# A helical minibinder on the ferredoxin of carbazole 1,9a-dioxygenase

The binder covered a patch of loops and adjoining strands on its target, the ferredoxin component of bacterial carbazole 1,9a-dioxygenase. This surface offered a largely hydrophobic loop, two histidines and several acidic side chains. All structures and binding effects described here were computed, not measured.

Target sequence: MTVAEHTIHFLCRTSDVPHGCAKRVELAGRAPVAVFNLDGRFHVTDDTCTHGEASLCDGEIDGEVVECPFHQGAFDIRTGKAVGAPCIVDLKTYAVVVEDDAVGIRIAD

Starting binder, 88 residues: PRREAVRELIRAMREAIEEYDEDAFEKLERRVRELLEKYGVRDEKAIERMIYVLVASLEWVIEHGPEERVIELVSRSLDRQLARILGQ

Folding the sequences together gives this model.
Amino acid sequence: MTVAEHTIHFLCRTSDVPHGCAKRVELAGRAPVAVFNLDGRFHVTDDTCTHGEASLCDGEIDGEVVECPFHQGAFDIRTGKAVGAPCIVDLKTYAVVVEDDAVGIRIAD
Amino acid sequence: PRREAVRELIRAMREAIEEYDEDAFEKLERRVRELLEKYGVRDEKAIERMIYVLVASLEWVIEHGPEERVIELVSRSLDRQLARILGQ
Repeated sequence: MTVAEHTIHFLCRTSDVPHGCAKRVELAGRAPVAVFNLDGRFHVTDDTCTHGEASLCDGEIDGEVVECPFHQGAFDIRTGKAVGAPCIVDLKTYAVVVEDDAVGIRIAD
Repeated sequence: PRREAVRELIRAMREAIEEYDEDAFEKLERRVRELLEKYGVRDEKAIERMIYVLVASLEWVIEHGPEERVIELVSRSLDRQLARILGQ
């Protein structure tokens, strides 16, 4: 029996993203992702706002919410859910793996 | 006053949805400006941002159909923006 294997894609070191900050990371052949550090807990979403093409890494972070810099729509960083108009479509989130000082995501493709 | 402002703005949006016509966007924008001024909002950029939230959301509703989820998202956005401006 073969279980589909997934790959852990390295994104950055834990020290690259201070508490309350985000870092934009390029993945080969994929849209960029945003790595968030919320009190030592790391979360990863698509970096591109679903309402416009703003980078969410440029947005203001308040608790678990990131505000898109263009029109102040908002998302829950942990779940990707839109929580403020004009953002209505949810962000994609990624399963995060932190080992030692490396932050990565699990991608099933 | 913040809660009342949000309720009146949401009522204006619901009326635009229910009584939708060729002038609905213009009427909504005008009504929203009146309400914001009534509640003491003077910053033109803040007014334009909140008008944008309501107008863009009305556009979504017209294209995809009304949903209470969209009203909820608009309410949250307006509450957050008004809290910054009114200091609470």

The binder's third helix reached from target His51 and His71 to the hydrophobic loop, Ala82 to Val89. Its fourth helix lay along that loop, with arginines meeting target Asp90 at one end and Glu67 at the other. Each mutant was made from the best design so far and compared with it.

## The charged and aromatic flanks

The first mutant had isoleucine in place of Val70, which rested on target Ile88, and methionine in place of Arg80, which paired with target Glu67 and hydrogen-bonded to the Gln72 backbone. It was predicted to bind far more weakly than the starting design. No reliable complex emerged. Methionine cannot make arginine's polar contacts, a plausible cause, though the larger isoleucine may have contributed.

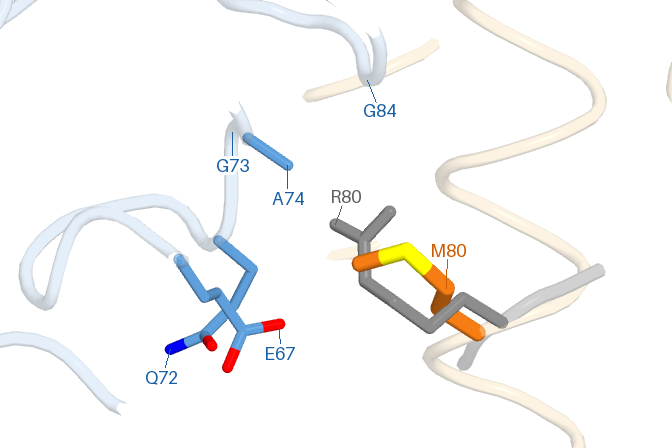
Methionine in place of Arg80 near target Glu67 and Gln72, with the old side chain gray, the new one orange and target residues blue. The close-ups each come from a single predicted structure, whose polar contacts are dashed; only those that persist from model to model count as bonds in the text.

Next came phenylalanine in place of Met13, which had no lasting target contact, and glutamate in place of Trp60, which covered target Ile88 and Val89. Computed affinity worsened sharply. The binder could not be placed with confidence, perhaps because a charged group had replaced a broad ring over hydrophobic side chains.

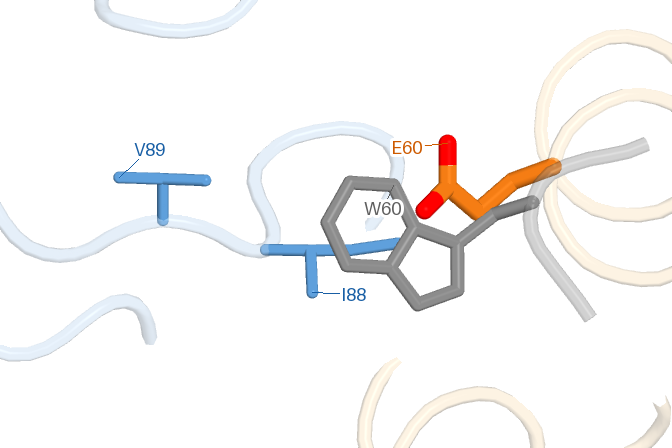
Glutamate in place of Trp60, beside target Ile88 and Val89.

Glutamine went in place of Arg49, which grazed target Gln72, and leucine in place of Arg84, which formed a salt bridge with target Glu67. The binder ended up weaker in the prediction. Gln49 lay against target Gln72 and hydrogen-bonded to the His71 backbone, but Leu84 found no steady partner. The lost salt bridge probably outweighed the gains.

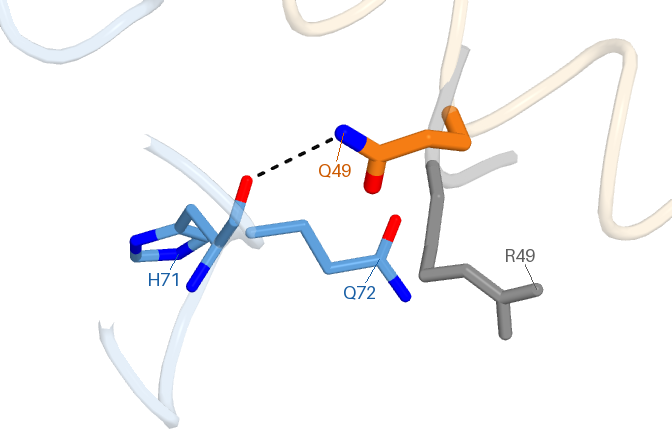
Glutamine in place of Arg49, beside target His71 and Gln72.

Another mutant put valine in place of Ala56, which just reached target Pro86, and valine in place of Arg80, the partner of target Glu67 and Gln72. The prediction was reduced binding. Val56 settled against target His51 and Pro86, while Val80 lost contact. The extra packing apparently did not pay for the missing polar bonds.

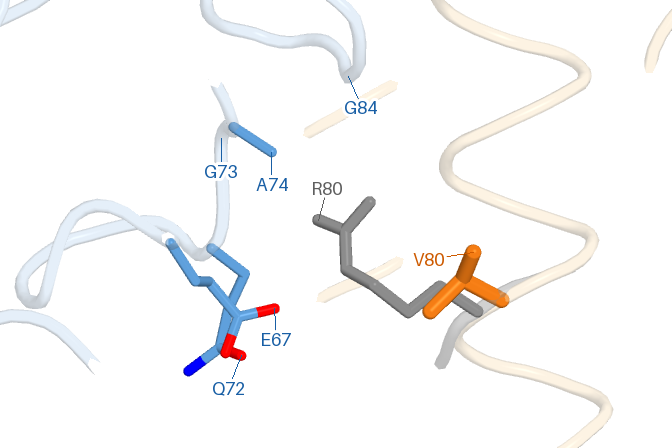
Valine in place of Arg80, near target Glu67 and Gln72.

Isoleucine in place of Arg49, at the fringe of target Gln72, was paired with glutamate in place of Arg80, which held target Glu67 and Gln72. This mutant showed much poorer predicted binding. It had no dependable pose, and setting an acid near target Glu67 may have turned attraction into repulsion.

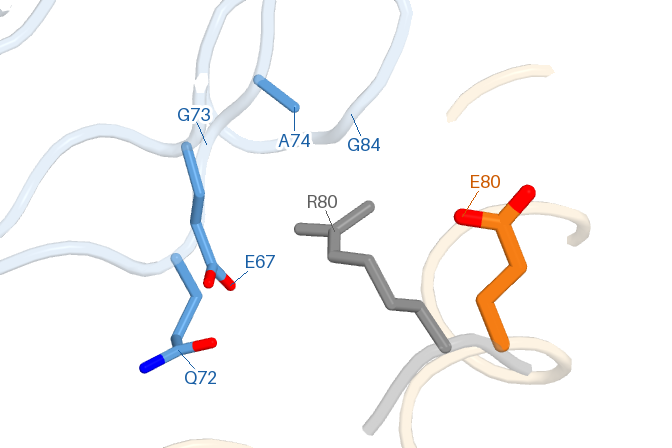
Glutamate in place of Arg80, near target Glu67 and Gln72.

## Along the fourth helix

Arginine went in place of Glu29, which had no steady target contact, and methionine in place of Arg76, which brushed target Val83. With these swaps, binding was expected to be better. Met76 packed against target Val83, Arg29 stayed out of contact, and binder Tyr52 lost its packing on target His51. A nonpolar side chain plausibly suited the valine, although an indirect effect of Arg29 could not be excluded. Both swaps were carried forward.

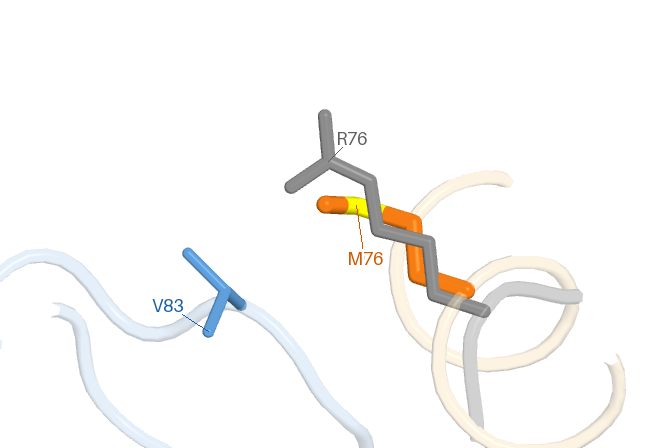
Methionine in place of Arg76, beside target Val83.

Threonine then went in place of both Val74, which touched target Ala85, and Ser77, which lay on target Gly84 and Ala85 and hydrogen-bonded to the latter's backbone. The mutant was predicted to bind more strongly. Thr77 kept that bond and now leaned on target Gln72, as did binder Gln81. Thr74 scarcely reached target Ala85, and binder Tyr52 came off target Pro86. Adding a methyl at 77 while keeping the hydroxyl may explain the gain, but the swaps were not separated. Both were kept.

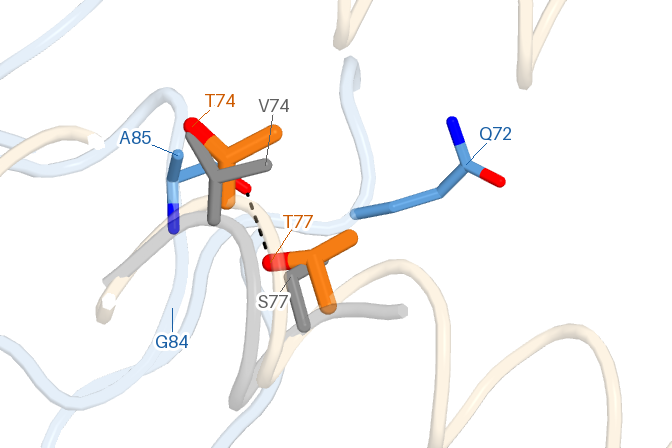
Threonine in place of Ser77 and Val74, with target Gln72, Gly84 and Ala85.

Leucine in place of Met76, on target Val83, came with glycine in place of Thr77, which engaged target Gln72 and the Ala85 backbone. Modelled affinity fell steeply. Leu76 still covered target Val83, but Gly77 lost the hydrogen bond and only skimmed the loop. Binder Leu73 left target Gly84, while binder Tyr52 regained packing on target His51 and Pro86. Glycine, which lacks a hydroxyl and tends to loosen helices, was the likelier cause.

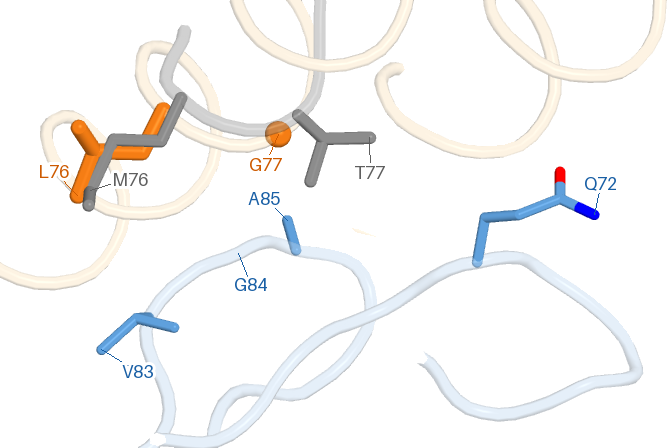
Glycine in place of Thr77 and leucine in place of Met76, with target Gln72, Val83, Gly84 and Ala85.

Lysine went in place of Arg49, by now packed against target Gln72 with a backbone hydrogen bond, and in place of Arg84, paired with target Glu67. The binder ended up with about the same predicted affinity. Lys49 reproduced the old contacts, and Lys84 bridged to both Glu60 and Glu67 of the target. A long, positive side chain seemed sufficient at these sites, but the swaps were not retained.

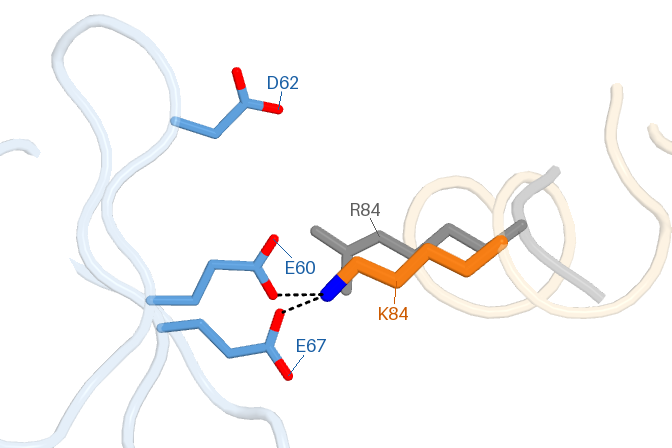
Lysine in place of Arg84, near target Glu60, Asp62 and Glu67.

The next mutant had phenylalanine in place of Leu73 and threonine in place of Gln81. Leu73 nestled among target Ala82, Val83, Gly84, Ala85 and Ile88, with a main-chain hydrogen bond to Ala85, while Gln81 touched target Gln72. The prediction was greatly reduced binding. No convincing complex formed. The rigid ring may have been too large for leucine's niche, though the shorter Thr81 could also have mattered.

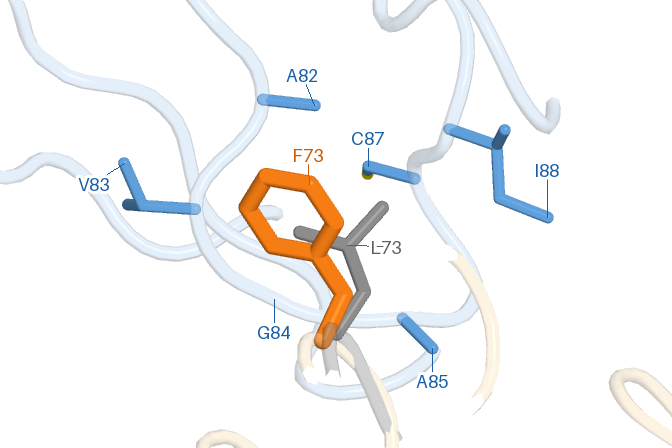
Phenylalanine in place of Leu73, overlaid on the earlier design's pose, with target Ala82 to Ala85, Cys87 and Ile88.

Arginine in place of Lys27, which had no regular target partner, accompanied glycine in place of Thr77, the contact to target Gln72 and Ala85. This mutant showed poorer computed binding. Gly77 again lost the hydrogen bond, and binder Arg80 lost its own to target Gln72, although binder Tyr52 recovered packing on target His51 and Pro86. Two setbacks with different companion swaps pointed toward the glycine.

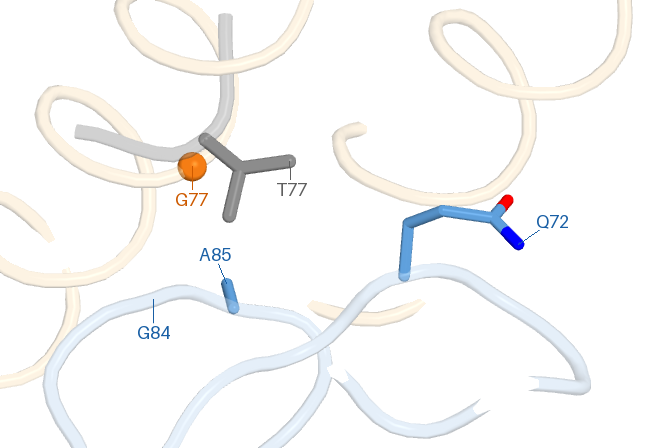
Glycine in place of Thr77, with target Gln72, Gly84 and Ala85.

## The third helix and the surroundings of target Gln72

Glutamate went in place of Tyr52, which hydrogen-bonded to target His51 and lay on His71, and in place of Trp60, on target Ile88. With both swaps, binding was expected to be far poorer. Glu52 made no lasting contact, while Glu60 still touched target Ile88. Binder Ala56 met target Pro86, and binder Val53 left target Ala85. The acids probably could not replace the two rings' broad packing surfaces.

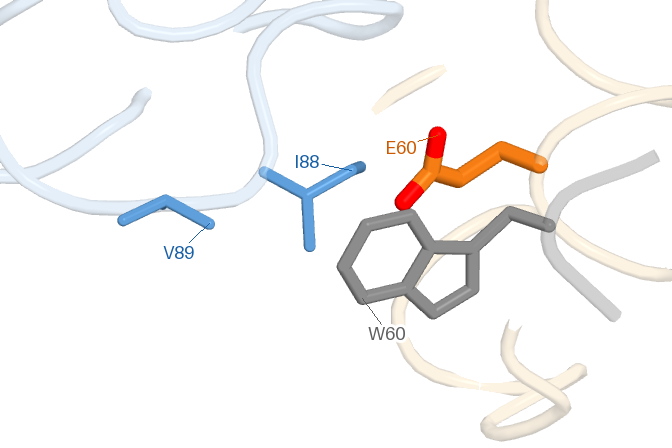
Glutamate in place of Trp60, with target Ile88 and Val89.

Serine in place of Tyr52, the partner of both target histidines, was combined with tyrosine in place of Arg80, whose steady contact was now the target's Gln72 backbone. The mutant was predicted to bind much more weakly. Its position on the target was uncertain. Serine was presumably too short to reach the histidines, and tyrosine lacked arginine's charge and flexibility.

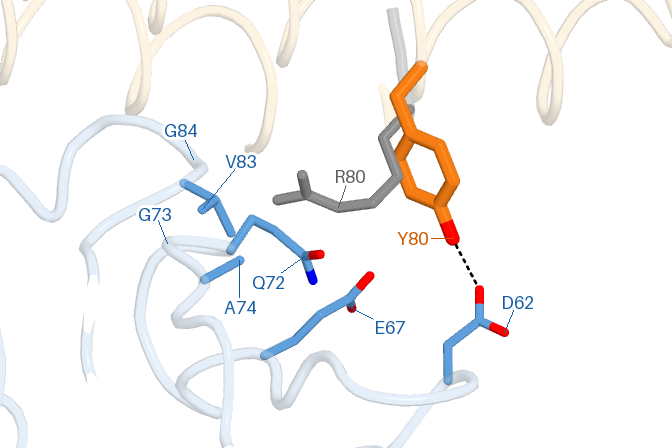
Tyrosine in place of Arg80, near target Asp62, Glu67 and Gln72.

Leucine went in place of Met50, which grazed target Gln72, and valine in place of Trp60, on target Ile88. Predicted affinity worsened greatly. Leu50 had no steady contact, and Val60 still met target Ile88. Binder Ala56 gained target Pro86, but binder Tyr52 lost its bond to target His51 and binder Val53 its hold on target Ala85. Hydrophobicity alone at 60 may not have been enough to seat the helix.

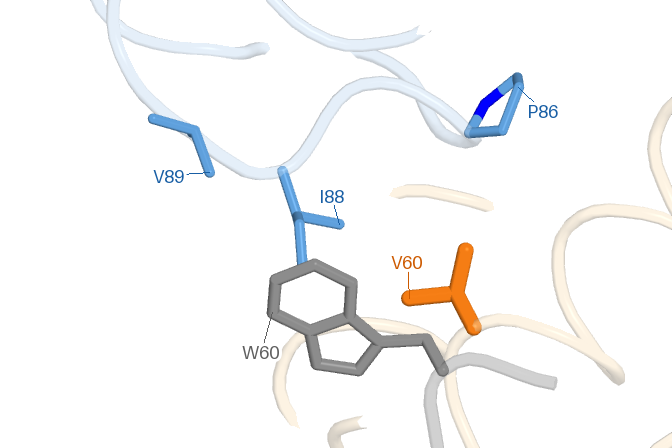
Valine in place of Trp60, with target Pro86, Ile88 and Val89.

Histidine in place of Met50, a marginal neighbor of target Gln72, came with leucine in place of Arg80, bonded to that glutamine's backbone. The binder ended up far weaker in the model. It found no trustworthy pose, which fit the idea that position 80 needed a long hydrogen-bond donor, though His50 may have shared the blame.

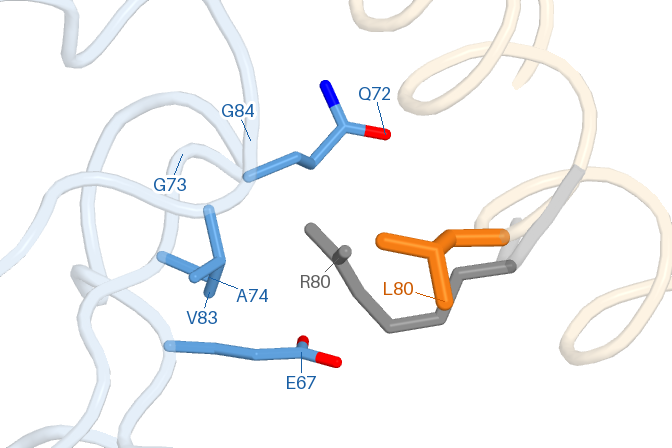
Leucine in place of Arg80, overlaid on the earlier design's pose, near target Glu67, Gln72 and Val83.

Tyrosine went in place of Trp60, against target Ile88, and methionine in place of Gln81, against target Gln72. The calculation indicated a large reduction in binding. Tyr60 kept the contact with target Ile88, but Met81 hardly reached target Gln72, and binder Arg49 stopped packing there. A smaller ring and a lost amide may both have cost something, but these modest contact changes did not fully explain the drop.

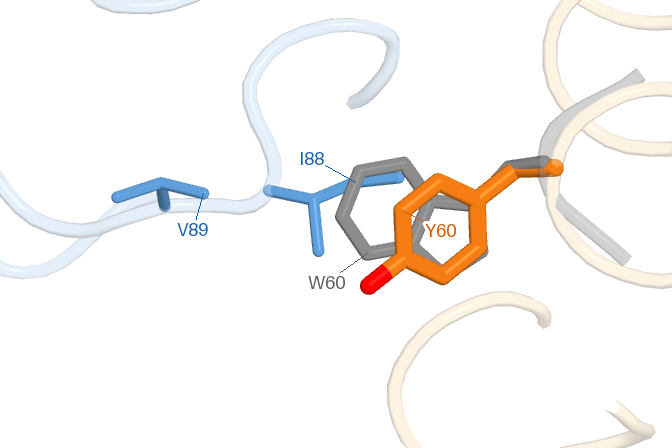
Tyrosine in place of Trp60, beside target Ile88 and Val89.

Glutamine in place of Tyr52, which engaged target His51 and His71, was paired with isoleucine in place of Arg80, the donor to the target's Gln72 backbone. This mutant showed far poorer modelled binding. No reliable arrangement was found, so losing the ring and the long basic side chain together was only a likely explanation.

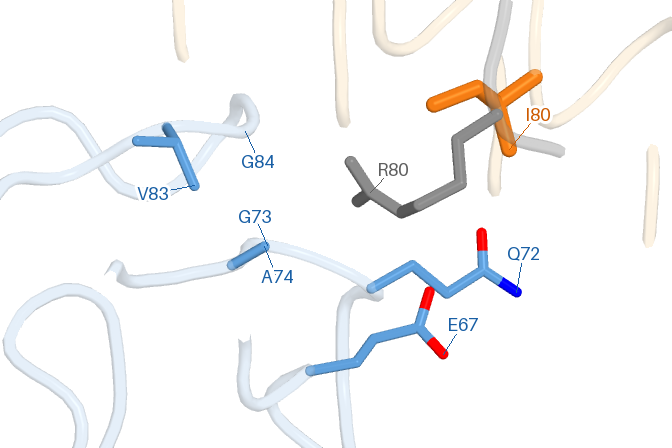
Isoleucine in place of Arg80, near target Glu67, Gln72 and Val83.

## Around target Ala85

Leucine went in place of Thr74, which lightly touched target Ala85, and histidine in place of Gln81, which rested on target Gln72. With these swaps, binding was expected to be much poorer. The complex was too uncertain to read. Leucine may have crowded the loop, or histidine may have been a poor substitute for the flexible amide.

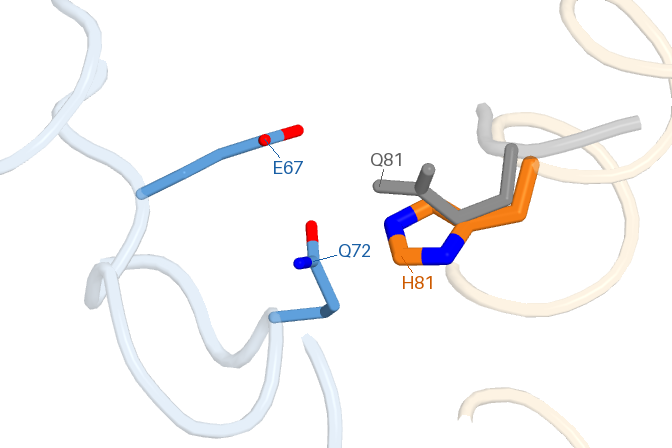
Histidine in place of Gln81, near target Glu67 and Gln72.

Glutamate went in place of Pro66, a loop residue with no steady target contact, and valine in place of Thr74, at the edge of target Ala85. The mutant was predicted to bind more strongly than the best design so far. Val74, the original residue, restored packing on target Ala85, while Glu66 stayed out of contact. Valine plausibly suited the alanine methyl better, although Glu66 could have acted through the binder's loop. Both swaps were kept.

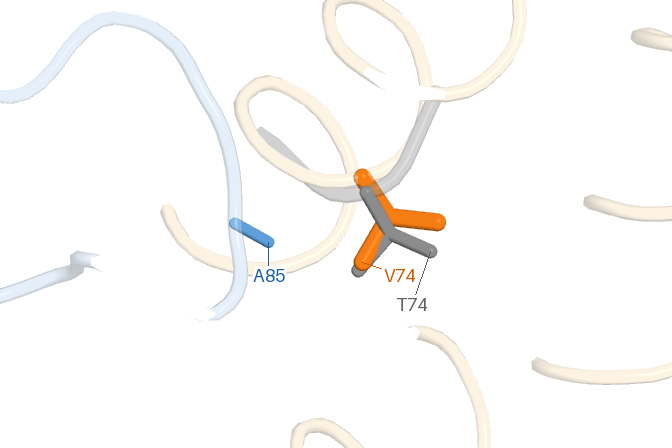
Valine in place of Thr74, beside target Ala85.

## The whole interface

That mutant was the best overall, with far better predicted binding than the start and a confidently modelled interface. It carried arginine in place of Glu29, glutamate in place of Pro66, methionine in place of Arg76 and threonine in place of Ser77.

Final binder: PRREAVRELIRAMREAIEEYDEDAFEKLRRRVRELLEKYGVRDEKAIERMIYVLVASLEWVIEHGEEERVIELVSMTLDRQLARILGQ

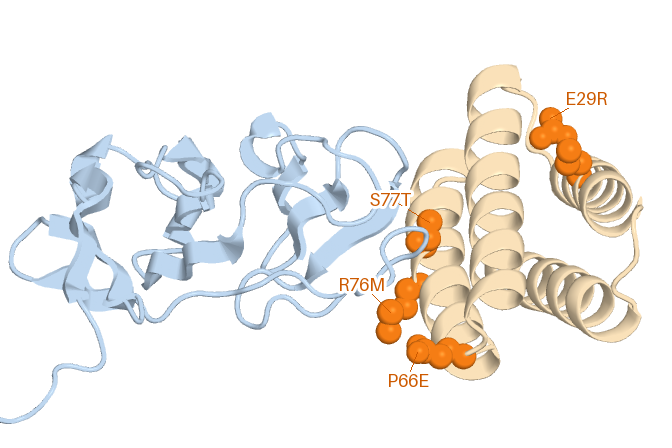
The final complex, with the target pale blue, the binder pale orange and side chains that differ from the start as orange spheres.

The predictions favored a close, nonpolar fit over the target's hydrophobic loop. Binder Leu73 sat at the center, with Val53 and Val74 on target Ala85, Met76 on target Val83, and Val70 and the large ring of Trp60 on target Ile88. They also favored a small hydroxyl-bearing side chain, Thr77, bonded to the target's Ala85 backbone, and a polar aromatic, Tyr52, at target His51 and His71.

Around that core, the favored design used long polar side chains. Arg69 met target Asp90 and the Ile88 backbone, Arg80 bonded to the target's Gln72 backbone, and Gln81 bonded to target Glu67 while resting on Gln72. Arginine or lysine served at 49, beside target Gln72, and at 84, facing target Glu60 and Glu67.

Because the swaps came in pairs, each position's share remained an inference. On that footing, the predictions argued against replacing binder Arg80, Tyr52, Trp60 or Gln81, removing the positive charge at 84, putting glycine at 77, or adding bulk at 73 and 74.